The starting design was a nanobody directed at a PilZ domain-containing protein from Bacillaceae, and it sat across a set of target strands and the loops beside them.

Target sequence: MRYKREEAFRFQFRTPLEATVKIIHLNRKKQETPSFPAAIMDISPNGTKFKSPMDIAIDENQYLMEISFNLDEKSIRMLGEPVWKKSVGSHSIYGFNGLEDEQTRCEIIQALKEYSKKLYHDLKTKQ

Starting nanobody: QVQLVESGGGLVRPGGSLRLSCAASGSGVDFSPMGWYRQAPGKQRELVARILLAGYAVYADSVKGRFTISRDNAKNAVYLQMNSLKPEDTAVYYCNAFERTEDQPEYWGQGTQVTVSS

The two are predicted to dock like this:
């Protein structure tokens, strides 16, 4: 059968995509903290890898977080949780899993398709 | 080796209830997300519910208000309380979980049959 386990569609940005992250809940308690900056290194409909100078204690605490970014002129918000962290110099790289709700997945897939088309056309035109 | 062990399936009349359980064993790490998928004969496997380590949950529209997912983080266990069962809920239900590590390995249970029939 051709339909074996498919790898998730995952897009790597040549230049990390500017984003903001907001902690919604900390240890199941609603938070009223300001957003902090992040940069998305790659994205799929199910999650992101992002870097940030913010150090988040993901092993000691349970976070519900929202990552917000603009892709193909669309504002997208992905609700989810950090799942791993690597400290690299003055910043950390985080693995982030979204909730995989169908509306958000479809939104991301469509935006990535349009973004990729425009990026390819721009590169082709400037050569 | 990580194993996901499901239990709680069975035969029930329409309007009845069942509670599914799944526990992850064989790993020293947390799991998130964890959830349940189902597959009816001749249909694609579909998400029923997912829950994060922090307790936030998402449900398929077809089960919203009738099913409740919960988890016990100390046991790496996830539960699905299924109320007001309908014949359309008849399926094999699969536990699904991801390790909270960089590679985020994905695991599936063997499945447990739920049959809703008169």
């Amino acid at each position: 059968m051709r339909y074996k386990r498919e790898e998730a569609f995952r897009f790597q940005f040549r230049t990390p995509l500017e984003a903001t992250v907001k902690i919604i809940h900390l240890n199941r308690k609603k938070q009223e903290t300001p957003s902090f900056p992040a940069a998305i290194m790659d994205i799929s409909p199910n999650g992101t890898k992002f870097k940030s100078p913010m150090d988040i204690a993901i092993d000691e605490n349970q976070y519900l977080m929202e990552i917000s970014f603009n892709l193909d002129e669309k504002s997208i918000r992905m609700l989810g949780e950090p799942v791993w962290k690597k400290s690299v110099g003055s910043h950390s790289i985080y693995g982030f899993n979204g909730l995989e709700d169908e509306q958000t997945r479809c939104e991301i897939i469509q935006a990535l398709k349009e973004y990729s088309k425009k990026l390819y056309h721009d590169l082709k035109t400037k050569q | 080796q990580v194993q996901l062990v499901e239990s709680g399936g069975g035969l029930v009349r329409p309007g009845g209830s069942l509670r599914l359980s799944c526990a992850a064993s064989g790993s020293g790490v947390d799991f998130s997300p964890m959830g349940w998928y189902r597959q009816a004969p001749g249909k694609q496997r579909e998400l029923v519910a997912r829950i994060l380590l922090a307790g936030y949950a998402v449900y398929a529209d077809s089960v919203k208000g009738r099913f409740t997912i919960s988890r016990d983080n100390a046991k790496n266990a996830v539960y699905l309380q299924m109320n007001s069962l309908k014949p359309e809920d008849t399926a094999v239900y699969y536990c699904n979980a991801f390790e909270r590590t960089e590679d985020q390995p994905e695991y599936w249970g063997q499945g447990t049959q739920v049959t809703v029939s008169s």

Residues are numbered sequentially along each chain, without an antibody numbering scheme. Every structure and outcome here is a computational prediction, and none was measured at the bench.

In the nanobody's CDR1, S32 hydrogen-bonded to target E81 and P33 rested on target N97. In CDR2, L52 lay over target G80, E81 and L99, Y56 leaned on target L64, and R50 formed a salt bridge with target E100. CDR3 covered target V83 and W84, while its Q104 hydrogen-bonded to target N97. All substitutions below are in the nanobody.

A54->I, in CDR2, left predicted affinity about where it was. Alanine had touched only target Q62, whereas isoleucine also reached H25, R28, Y63 and L64. The wider contact brought no evident benefit, and A54 stayed.

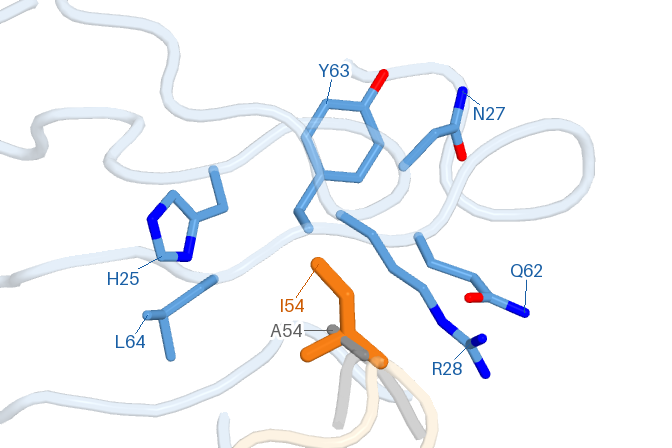
A54->I near target H25, R28, Q62, Y63 and L64, with the old side chain gray, the new one orange and target residues blue. Throughout, dashed lines are the polar contacts of just the one model drawn; some don't hold up in repeat predictions, and the text doesn't count them.

With S32->Y in CDR1 and L52->R in CDR2, predicted affinity was far lower. No reliable pose emerged to show what replaced the serine's hydrogen bond or the leucine's packing. Either larger side chain may have crowded the area around target E81. Both were dropped.

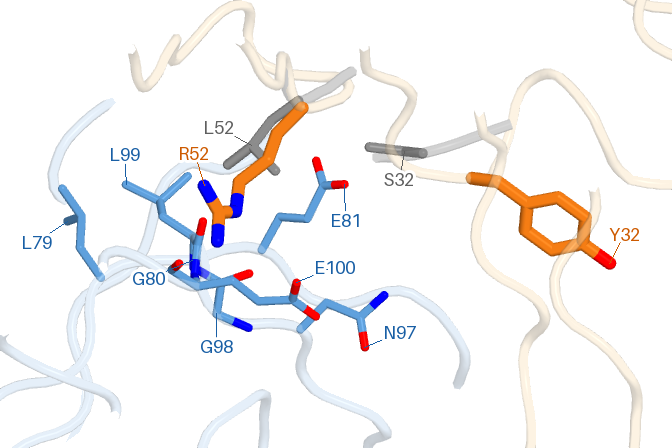
L52->R and S32->Y, laid onto the earlier pose, near target G80, E81, N97 and L99.

The CDR3 substitution E102->W was expected to give a weaker binder. Glutamate had lain against target W84 and paired with the charge of K86. Tryptophan is bulky and cannot form that salt bridge, but the variant's placement was too uncertain to establish a cause. E102 was retained.

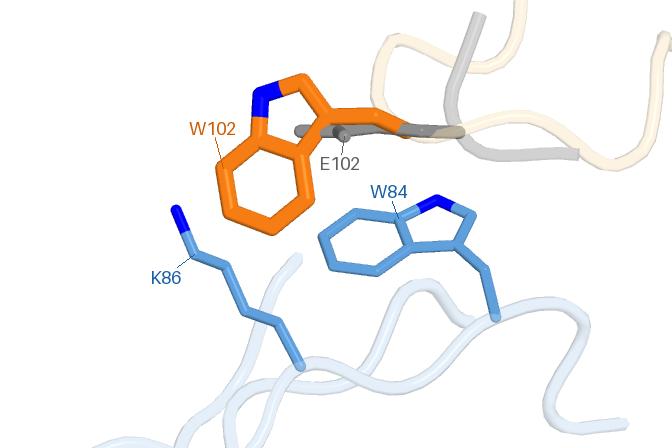
E102->W beside target W84 and K86.

For Y56->N in CDR2, the predicted effect was positive. Asparagine kept the contact with target L64, and nanobody R50 gained a hydrogen bond to the backbone of target E100. The smaller residue may have let the loop settle differently. This became the best design so far.

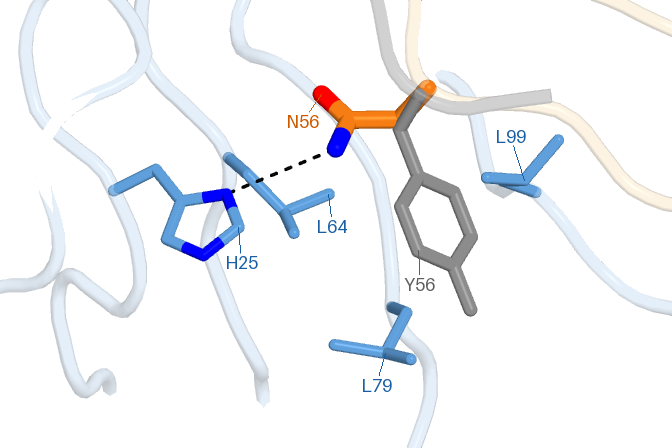
Y56->N near target H25, L64, L79 and L99.

Combining P33->N in CDR1, the reversion N56->Y and F98->M in CDR3 raised predicted affinity again. Where proline had only rested on target N97, asparagine also hydrogen-bonded to it, and nanobody S32 switched its hydrogen bond from target E81 to N97. The restored tyrosine now hydrogen-bonded to target H25 and lay against R28 as well as L64. Methionine touched target R5, as phenylalanine had.

The polar pairing with target N97 is a plausible source of the gain, though no substitution could be credited alone. All three were carried forward.

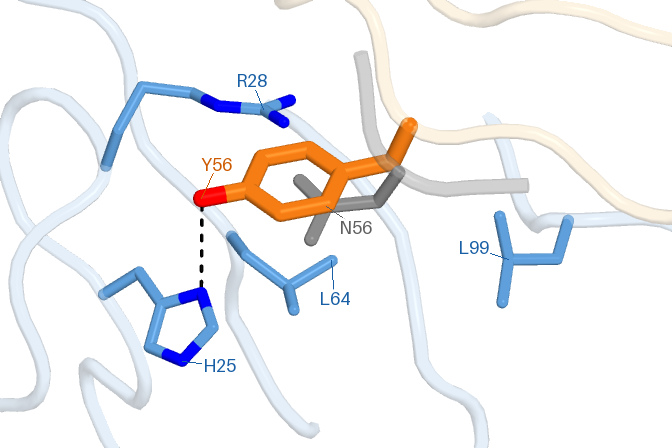
N56->Y among target H25, R28, L64 and L99.

Q104->G in CDR3 was predicted to be roughly neutral. Removing the side chain gave up contact with target W84 and the hydrogen bond to N97, and nanobody R50 lost its salt bridge to target E100. These interactions seemed dispensable here, but with nothing gained, Q104 stayed.

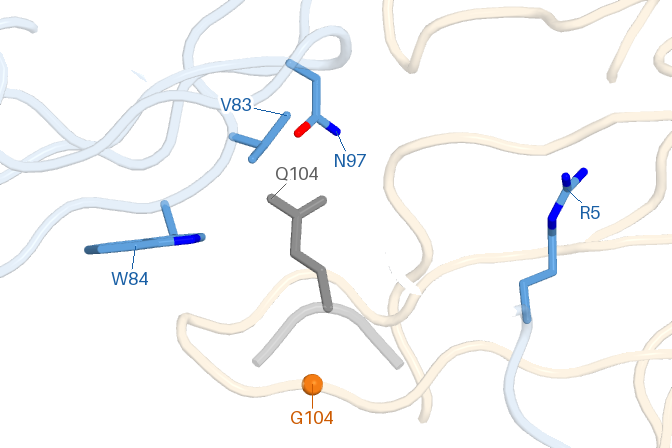
Q104->G near target R5, V83, W84 and N97.

Pairing Q104->G with P105->R, also in CDR3, made little difference to predicted affinity. Glycine only grazed target R5. Proline had rested on target R2, whereas arginine found no lasting target partner and instead hydrogen-bonded to the nanobody's own Y37. Neither substitution was kept.

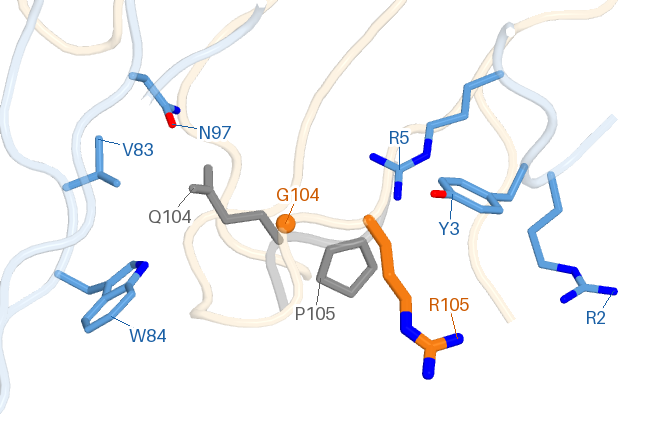
Q104->G and P105->R near target R2, Y3, R5, W84 and N97.

The design with G55->L and Y56->Q in CDR2 and E99->D in CDR3 was expected to be a much weaker binder. Leucine pressed on target R28, which glycine had only brushed. Glutamine lay against target L64 and L99 but lacked the tyrosine's contacts with H25 and R28. The shorter aspartate lost the salt bridge that glutamate had made with target R2. That loss, or a CDR2 turn deprived of its flexible glycine, could have contributed, and the set was discarded.

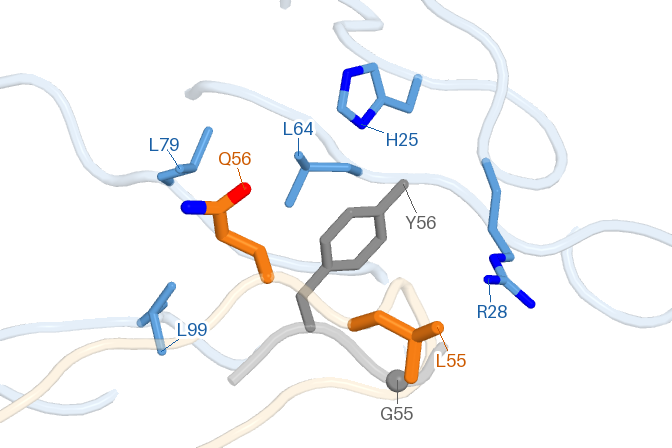
Y56->Q and G55->L near target H25, R28, L64 and L99.

Predicted affinity was lower with V58->Y in CDR2 and Y107->I in CDR3. Valine had touched target D101, but the larger tyrosine made no stable target contact. At 107, isoleucine could not reproduce the tyrosine's hydrogen bond to target R2 and scarcely reached it. Both positions lost contact, so either could have been responsible, and neither change was adopted.

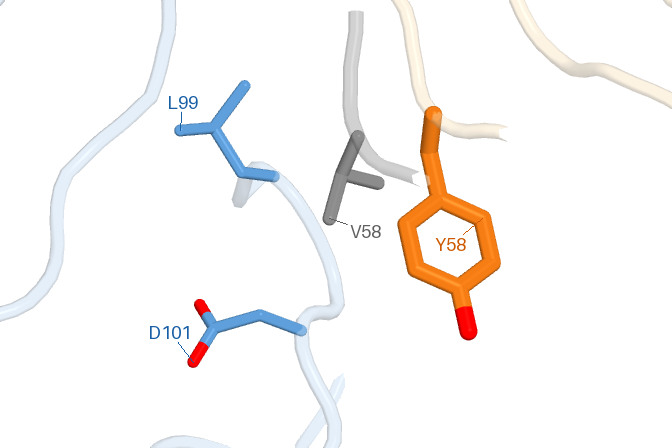
V58->Y near target L99 and D101.

S32->D in CDR1, L52->I in CDR2 and T101->D in CDR3 together had a strongly negative predicted effect, and the complex could not be placed with confidence. Serine had fitted against target V83 and N97, leucine had covered G80, E81 and L99, and threonine had just reached W84. An aspartate at 32 might be repelled by nearby target E81, although this design could not test that separately. It was set aside.

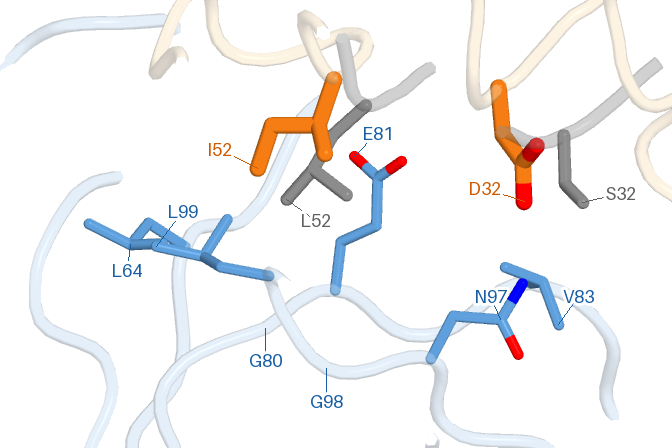
L52->I and S32->D near target G80, E81, V83, N97 and L99.

L53->I in CDR2 with T101->S in CDR3 gave a design expected to be a stronger binder. Isoleucine preserved the backbone hydrogen bond to target E81 and added packing against that residue. Serine, like threonine, hardly met target W84. A side chain branched closer to the backbone may fit better over E81, though the two substitutions were not separated. The gain came despite lost salt bridges from nanobody R100 to target D59 and from nanobody E102 to target K49. This became the best design so far.

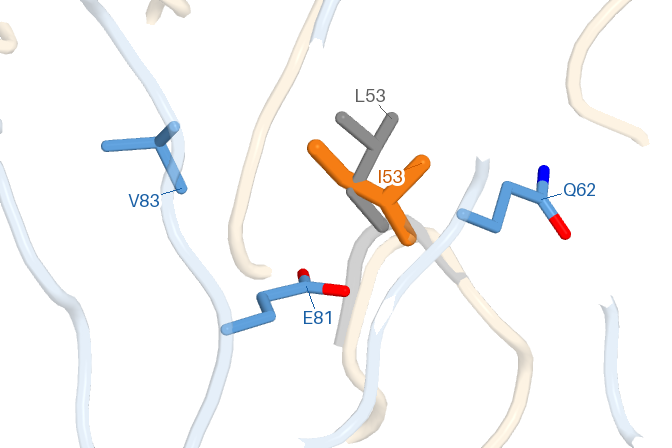
L53->I beside target Q62, E81 and V83.

Q104->R on its own lowered predicted affinity. The glutamine's hydrogen bond to target N97 gave way to a salt bridge with E7, but the arginine also came close to positively charged target R10. In CDR2, the backbone bond from G55 to target R28 disappeared. Repulsion may have offset the new ion pair, and Q104 was kept.

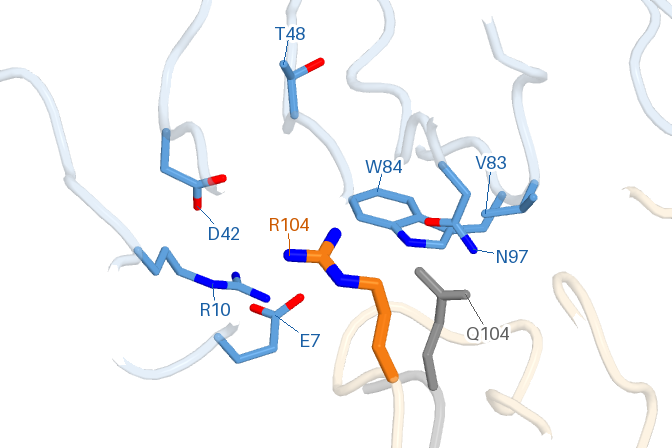
Q104->R near target E7, R10 and N97.

When Q104->R was joined by L52->I and P105->E, predicted affinity was essentially unchanged. Arginine remained near target R10 but this time hydrogen-bonded to N97. Glutamate formed a salt bridge with target R2, which proline had only skimmed. Isoleucine held target E81 and L99 but not G80, and nanobody N33 lost hold of target N97. Gains and losses may have cancelled, and the best design so far stood.

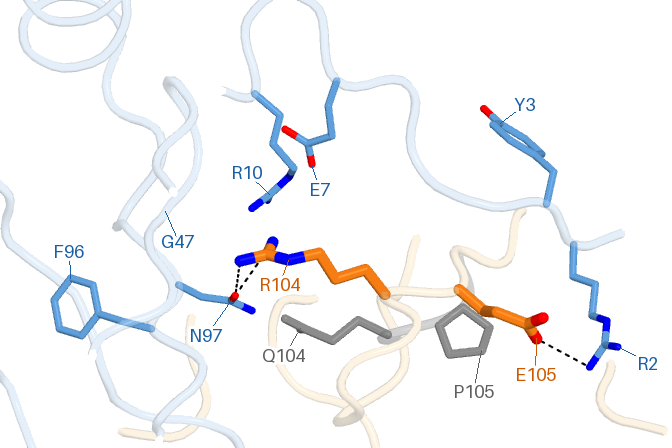
Q104->R and P105->E near target R2, E7, R10 and N97.

The CDR2 pair L52->Y and G55->P was expected to bind far more weakly. Tyrosine hydrogen-bonded to the backbone of target E100 but left G80. Proline, which has no backbone NH, rested on target R28 without the hydrogen bond glycine had made. Nanobody N33 also came away from target N97. The ring or the stiffened turn may have displaced the loops, and both were dropped.

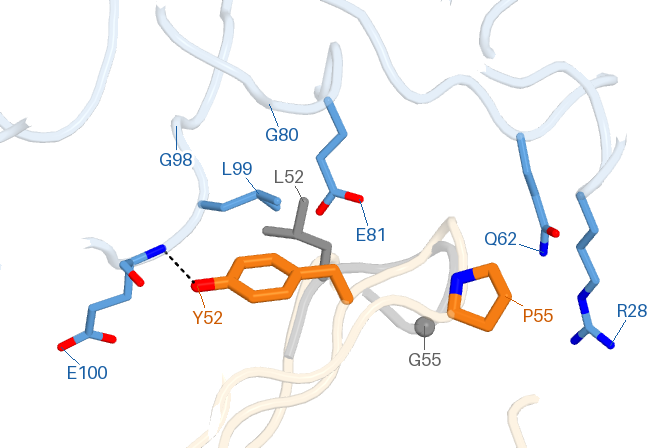
L52->Y and G55->P near target R28, G80, E81, L99 and E100.

Predicted affinity also fell sharply with L52->F and I53->L in CDR2 plus E106->D in CDR3. Phenylalanine kept target E81 and L99 but not G80, and leucine traded packing on E81 for Q62. Aspartate formed a backbone hydrogen bond with target Y3, which glutamate had only brushed. Nanobody N33 again lost target N97. Those G80 and N97 contacts had also vanished in the neutral design containing I52, so their loss alone did not explain the drop. Aromatic bulk at 52 was a possible cause, and nothing was carried forward.

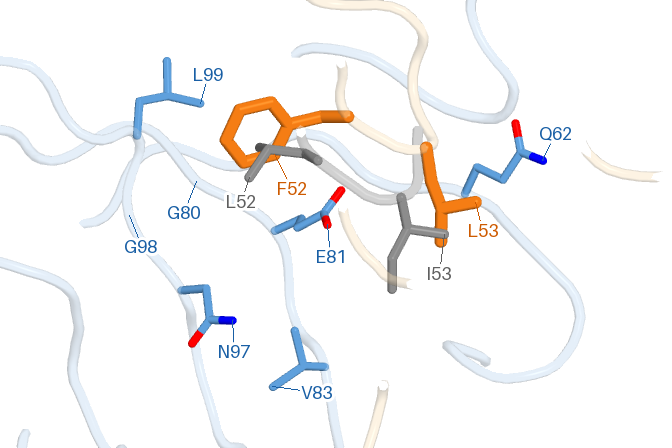
L52->F and I53->L near target Q62, G80, E81 and L99.

For N33->H in CDR1, G55->K in CDR2 and E102->M in CDR3, the predicted effect was strongly negative. Histidine lost the asparagine's hydrogen bond and made only glancing contact with target N97 and E100. Lysine kept the backbone bond to target R28, though it brought a like charge to that area, and methionine lay on target W84 as glutamate had. The clearest contact change was at 33, but any of the three could have mattered. None was kept.

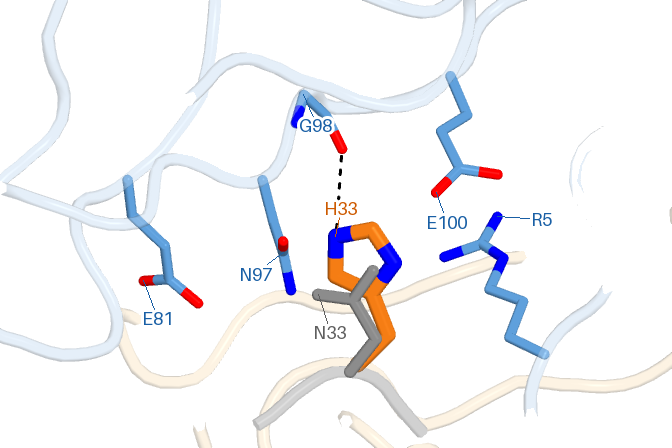
N33->H near target E81, N97 and E100.

E102->Y alone was expected to make a much weaker binder. Tyrosine stayed on target W84 and added packing and a hydrogen bond with K49. Elsewhere, however, hydrogen bonds were lost from nanobody N33, G55 and R100 to target N97, R28 and I58, respectively, while others formed. The ring seemed to gain its local contacts by shifting all three loops. As after the tryptophan substitution, E102 stayed.

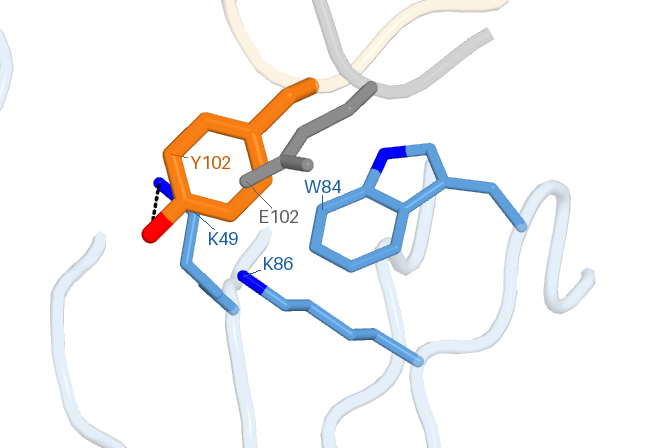
E102->Y beside target K49, W84 and K86.

With S32->W in CDR1, predicted affinity was much lower. Tryptophan spread over target E81, V83 and N97 but lacked the serine's hydrogen bond to N97, and neighbouring N33 lost its bond to that residue too. The position appeared too confined for a large ring, and S32 was retained.

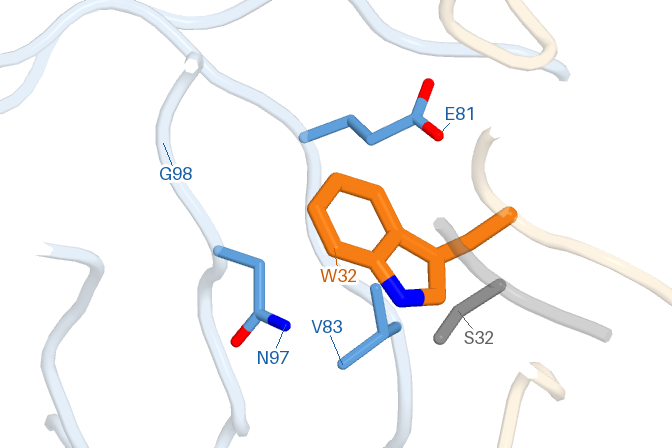
S32->W against target E81, V83, N97 and G98.

The best design overall was the one that introduced L53->I and T101->S, and it also carried P33->N and F98->M. Its interface was modelled with confidence, and it was expected to be a far stronger binder than the starting nanobody.

Final nanobody: QVQLVESGGGLVRPGGSLRLSCAASGSGVDFSNMGWYRQAPGKQRELVARILIAGYAVYADSVKGRFTISRDNAKNAVYLQMNSLKPEDTAVYYCNAMERSEDQPEYWGQGTQVTVSS

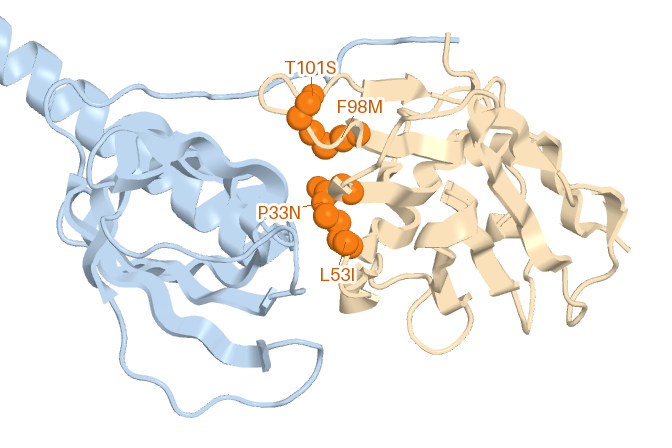
The whole final complex, with the target pale blue, the nanobody pale orange and side chains that differ from the start as orange spheres.

Taken together, the predictions favored a close fit over the target strands carrying E81, V83, W84 and N97. Target N97 was best met by small polar side chains, serine at nanobody position 32 and asparagine at 33. The patch around target G80, E81 and L99 suited aliphatic residues, leucine at 52 and isoleucine at 53, with the CDR2 backbone hydrogen-bonding to E81. Beside them, glycine at 55 bonded to target R28, and tyrosine at 56 covered H25, R28 and L64, although asparagine had been preferred in the starting background. In CDR3, the favored design kept R100 on target V83, E102 on W84 and Y107 on R2, while position 104 tolerated losing its side chain.

The predictions disfavored large aromatic residues at nanobody positions 32 and 102, and an arginine introduced alone at 104, near target R10. Designs with a ring or arginine at 52, or without glycine at 55, also fared poorly, though always alongside other substitutions. Extra contacts were not enough to raise predicted affinity, particularly when the existing hydrogen bonds were disturbed to make room for them.